# A minibinder against a Bacillales Nudix hydrolase domain protein

Target, a Nudix hydrolase domain-containing protein from Bacillales: MIHINKNVRTSGAYVMYKNLFVFQVGPTSKGDTLGVVRLGGHKEDEETAVETAKREVREEATIDITILSSPSTYYKQNWNAQSKKIKVKNEINPILIIDSPDETLSIMYMAYSENEPTPSSETNGLLLLSVSDIRLICSKEITLNDYIKQGGIAILKEKMDKELILQPFPQLLFLAEFLKEDPVLLQKFLN

Starting minibinder, 63 residues: MELTDEQIRDILDRLAHFLRSEGGRERFEDFLKSSKFKTADDFLFGIQNFLFENAFFPGREQR

The site consisted mostly of target strands and loops. Binder helix 1 lay against target K30 and D32, while helix 3 met target R9, N78 to N80, P101, F169 and P170. The binder's C-terminal loop ran along target Q24 to S29 and covered target V37.

All structures and outcomes here were computed predictions; no affinity was measured. Each design was made from, and compared with, the best so far, called the reference. All mutations were in the binder.

## 1. E53D+Q62R

E53D+Q62R outperformed the starting design in silico. E53 had formed a salt bridge with target R9 and contacted target T10 and S106; the shorter aspartate paired with target R38 instead. Position 62 made no lasting contact either way, so the new pairing seemed the likelier cause, although neither mutation was tested alone. Both were carried forward.

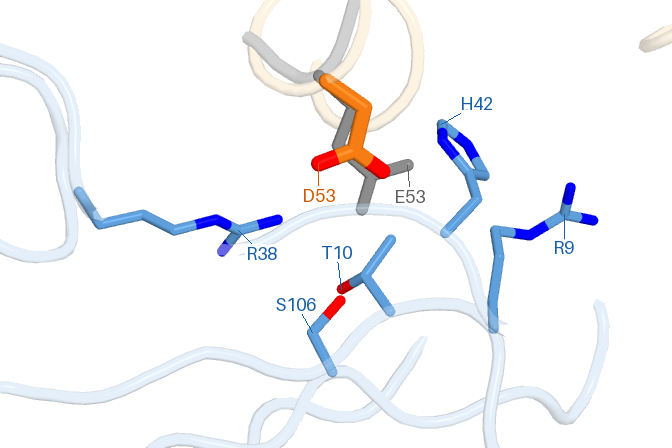
E53D near target R9, T10, R38 and S106, with the old side chain gray, the new one orange and target residues blue. Only one of the repeated predictions is pictured each time, with dashes for its possible hydrogen bonds; the text counts only contacts that most of the models share.

## 2. D10E

With D10E, predicted affinity was higher. Neither acid at this helix 1 position engaged the target consistently, so the contacts did not explain the gain. The mutation joined the reference.

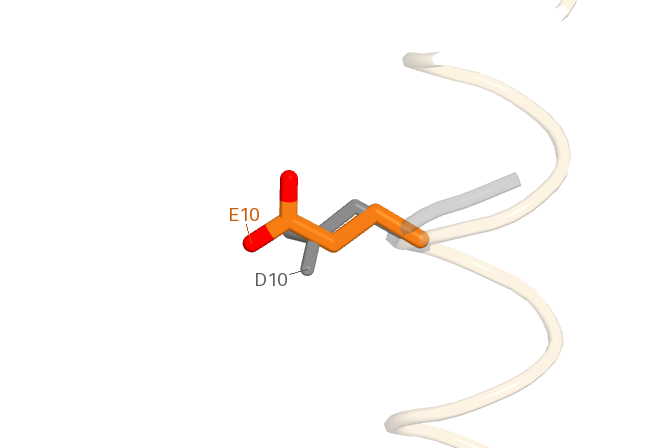
D10E, with no target residue near enough to draw.

## 3. R20E+R60K

R20E+R60K was more likely to bind, by the model. Position 20 in helix 1 stayed out of the interface. In the C-terminal loop, K60 kept the arginine's hydrogen bond to the target S121 backbone, settled against target E122 and T123, and added a salt bridge to target E158. Binder F57 also reached target T123. The slimmer lysine may have fitted this acidic patch better, though its effect was not isolated. This design became the reference.

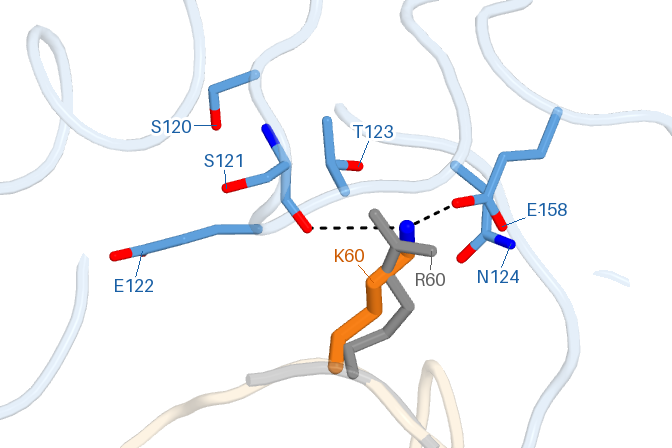
R60K with target S121, E122, T123 and E158.

## 4. A55P+E61S

A55P+E61S left predicted affinity about the same. Proline, which has no backbone NH, gave up the loop alanine's hydrogen bonds to target S29 and rested on target V37 and F169. Binder F56 gained packing while some polar contacts elsewhere disappeared, perhaps an even trade. Position 61 only grazed target E122 in either form. Neither mutation was kept.

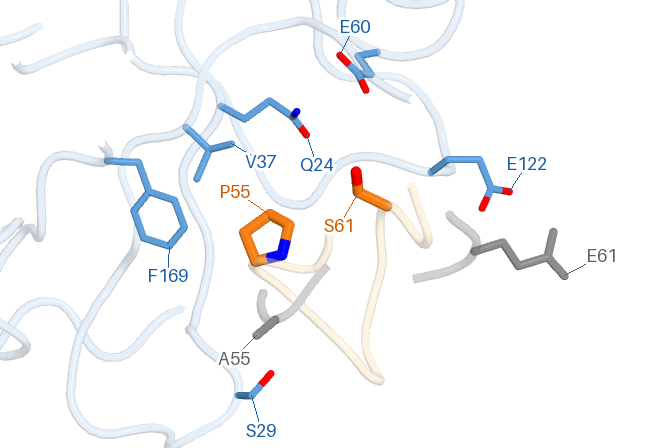
A55P+E61S with target S29, V37, E122 and F169.

## 5. F52Y

Predicted affinity was far lower with F52Y. On helix 3, F52 had nestled against target W79, F169 and P170. Tyrosine lost the W79 contact, and binder F57 lost target Q24 and T123. Since the only addition was a hydroxyl, this hydrophobic patch probably accommodated a polar group poorly. The reference kept F52.

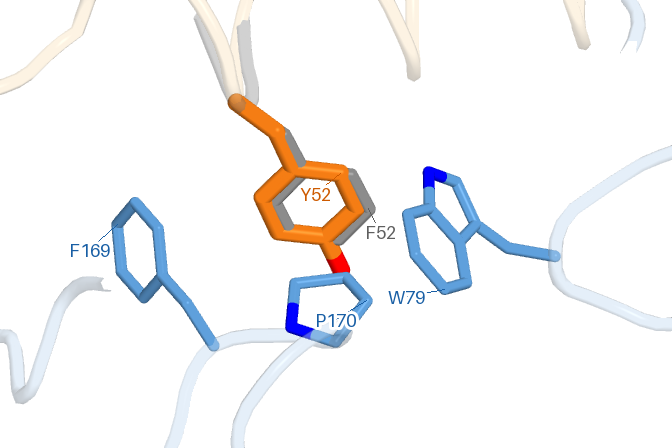
F52Y with target W79, F169 and P170.

## 6. D13E+D53Q

D13E+D53Q underperformed by a wide margin in silico and was dropped. In the reference, D13 on helix 1 paired with target K30, and D53 on helix 3 by now bridged both target R9 and R38. The mutant could not be placed reliably, leaving no new contacts to interpret. Losing the charge beside the arginines was a plausible cause, but this design could not separate the mutations.

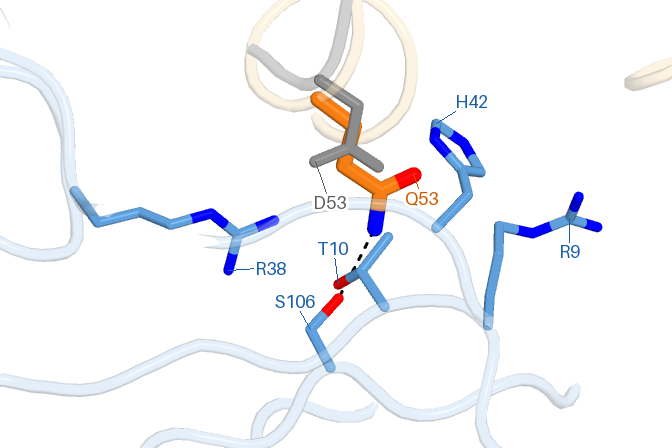
D53Q with target R9, T10, R38 and S106.

## 7. F52R

By the model, F52R was much less likely to bind, and it was discarded. Its position on the target was too uncertain to read. Arginine replaced the ring that had met target W79, F169 and P170 with a flexible, charged chain. Together with F52Y, this suggested a need for a nonpolar side chain here.

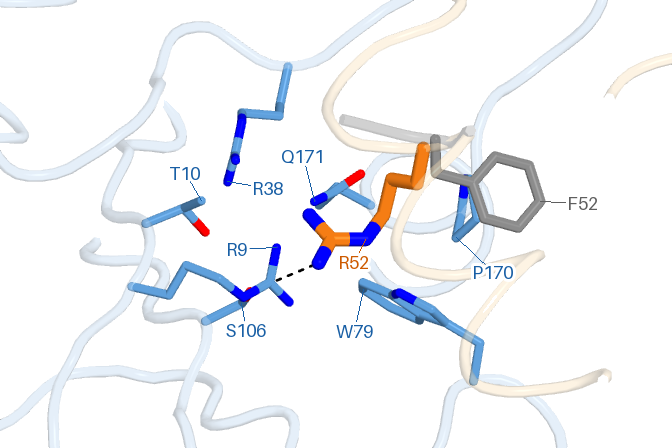
F52R with target R9, R38, W79 and P170.

## 8. D13Y+F57Y

D13Y+F57Y had lower predicted affinity. Y13 still touched and hydrogen-bonded to target K30, but without a salt bridge. In the loop, F57 had lain across target Q24, V25, G26, V37 and T123, with a main-chain hydrogen bond to target P27. Y57 made only a backbone hydrogen bond to target S29, and binder F56 took over part of the vacated surface. The hydroxyl may have displaced the loop, though either mutation could have contributed. The reference stood.

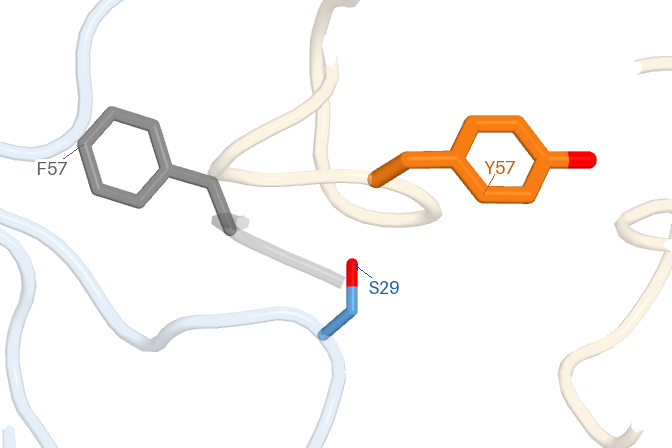
F57Y near target S29, with the old binder laid onto the new pose.

## 9. F45T+K60H

The model rated F45T+K60H far less likely to bind. F45 on helix 3 had spanned target N78, N80 and P101, whereas the small threonine reached only P101. Histidine, shorter than lysine and mostly neutral, held none of the K60 contacts, including the salt bridge to target E158. With separate patches eroded at once, the cost could not be apportioned. Both mutations were dropped.

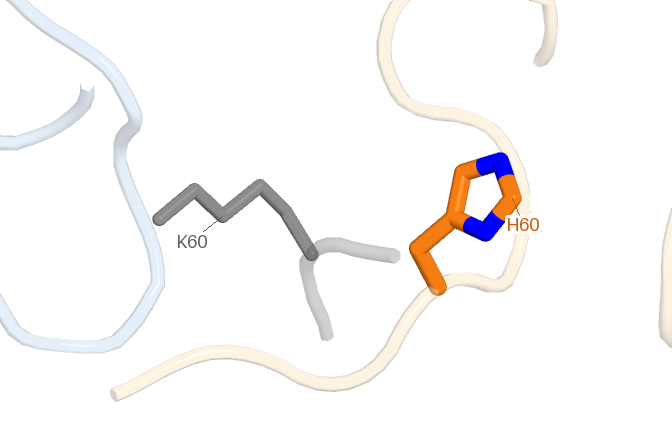
K60H, with the old binder laid onto the new pose and no target residue within drawing range.

## 10. G59A

G59A underperformed severely in silico. Neither residue held on to the target, but next door binder K60 lost its bonds to target S121 and E158, and binder F57 left target T123. Glycine can adopt backbone angles that are unfavorable for alanine, so it probably let the loop position its neighbors. G59 stayed.

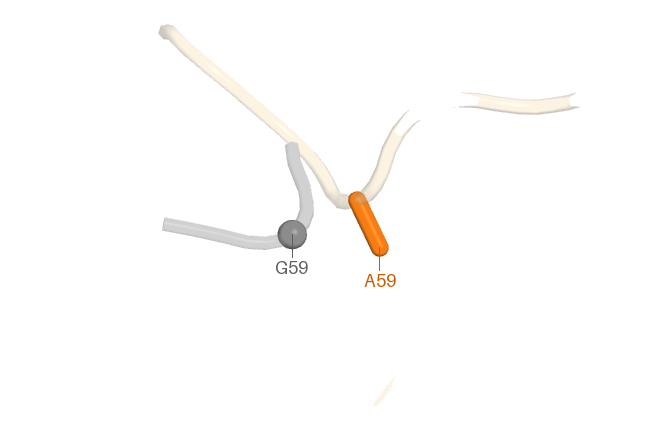
G59A, with no target residue close enough to show.

## 11. M1T+R14W

M1T+R14W performed on a par with the reference in silico. At the N-terminus, threonine lost methionine's packing against target N80. On helix 1, R14 had bonded to target T28 and D32 while sitting near the like charge of target K30; tryptophan instead hydrogen-bonded to target S29 and leaned on target F169. New packing and less repulsion may have offset the losses. The reference was unchanged.

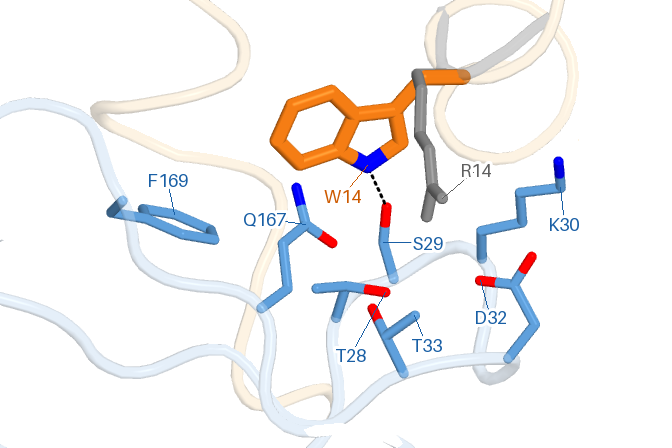
R14W with target T28, S29, K30, D32 and F169.

## 12. D42A+F57I

For D42A+F57I, predicted affinity was much lower, and neither mutation was retained. Position 42 on helix 3 touched target P101 before and after. I57, however, kept none of the phenylalanine's contacts, and binder P58 came off target P27. A branched side chain seemed a poor substitute for a flat ring against this strand, although a cost from D42A could not be excluded.

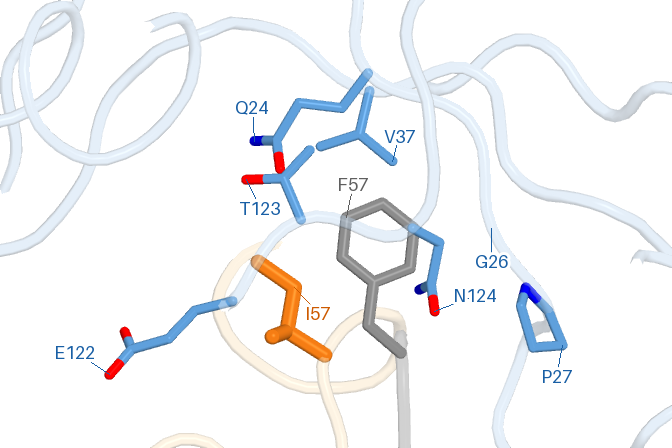
F57I with target Q24, G26, P27, V37 and T123.

## 13. F45Q

F45Q made binding far less likely, by the model. Glutamine merely brushed target N78 and P101 and no longer met target N80, which also lost its hydrogen bond to binder Q48. This single mutation showed that position 45 mattered in itself, probably because a flexible amide could not supply the ring's broad packing face. The reference kept F45.

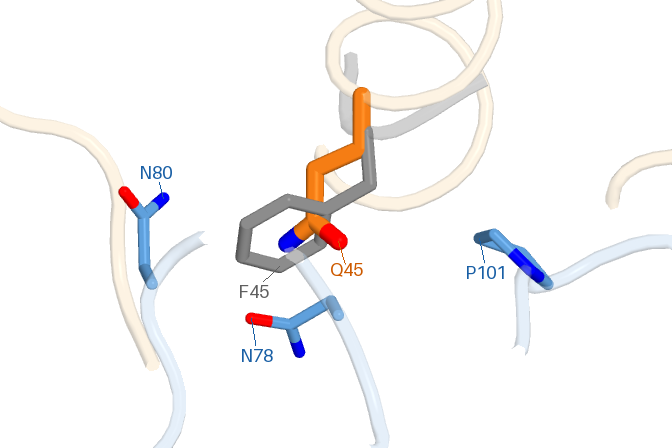
F45Q with target N78, N80 and P101.

## 14. D53Q

On its own, D53Q gave sharply lower predicted affinity and was set aside. Glutamine contacted target T10 and S106, much as the original glutamate had, but could not form the salt bridges to target R9 and R38. A restored hydrogen bond from binder N49 to target W79 did not compensate. Negative charge therefore appeared important, and its loss could have sufficed to explain design 6.

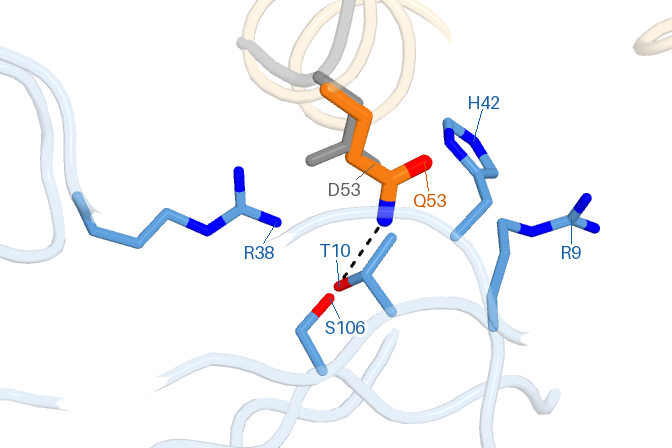
D53Q with target R9, T10, R38, H42 and S106.

## 15. F37I+F45I

F37I+F45I underperformed the reference in silico. At loop position 37, packing against target P101 dwindled to a glancing touch. I45 held target N78 and P101 but not N80. The penalty was milder than in the designs with T45 or Q45, consistent with a hydrophobic side chain partly replacing the ring, though accompanying mutations blurred the comparison. Neither isoleucine was adopted.

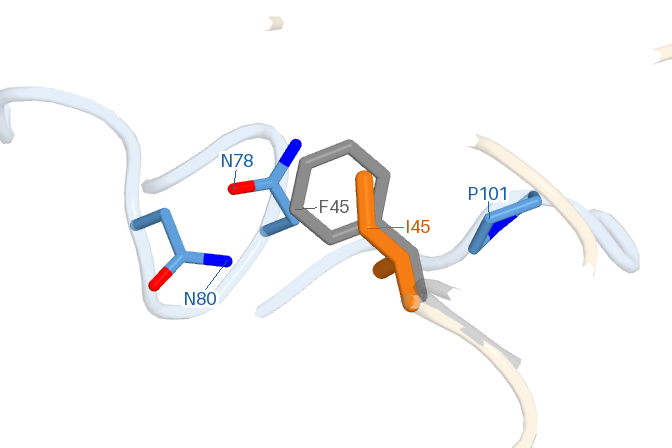
F45I with target N78, N80 and P101.

## 16. N49R+K60Y

N49R+K60Y lowered predicted affinity. On helix 3, N49 had only skimmed the target; arginine formed a salt bridge with target D102 and hydrogen bonds to target I98, T104 and S106. It also brought positive charge close to target R9, which lost its pairing with binder D53. Y60 kept the hydrogen bond to target S121 but not the salt bridge to target E158, and binder A55 let go of target S29. These losses apparently outweighed the new bonds, and the reference stood.

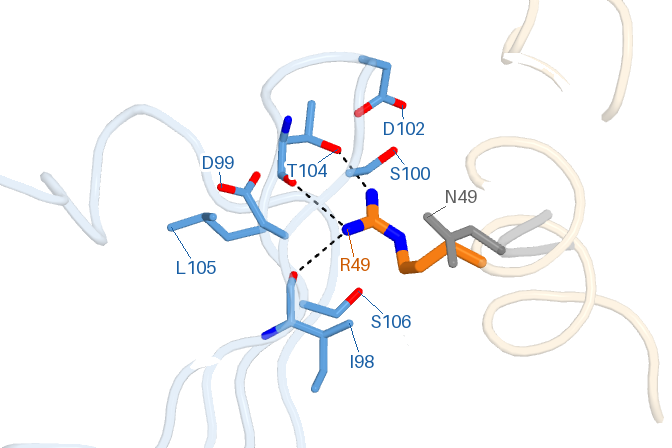
N49R with target I98, D102, T104 and S106.

## The final design and what the target wants

The best was design 3, carrying D10E+R20E+E53D+R60K+Q62R. It far outperformed the start in silico, with a confidently predicted interface.

Final sequence: MELTDEQIREILDRLAHFLESEGGRERFEDFLKSSKFKTADDFLFGIQNFLFDNAFFPGKERR

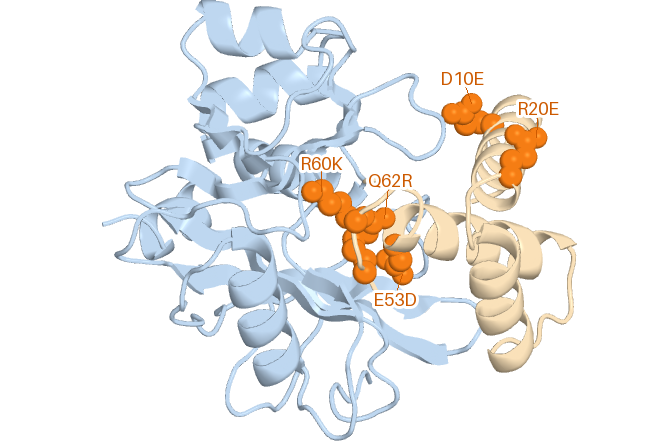
The final complex, with the target pale blue, the binder pale orange and side chains that differ from the start as orange spheres.

The predictions favored an interface built on binder phenylalanines: F45 against target N78, N80 and P101; F52 against target W79, F169 and P170; and F57 along target Q24 to P27 and V37. Around these they favored complementary charges, with binder D53 facing target R9 and R38 and binder K60 reaching target E158, plus a glycine at binder position 59, probably to shape the loop. Binder E10 was preferred for no visible reason, while positions 1, 14, 55 and 61 tolerated the paired mutations tried.

By the model, the changes to avoid were adding polarity to those rings or shrinking them, neutralizing position 53, giving position 59 a side chain, and gaining new bonds at the expense of the salt bridges made by D53 and K60.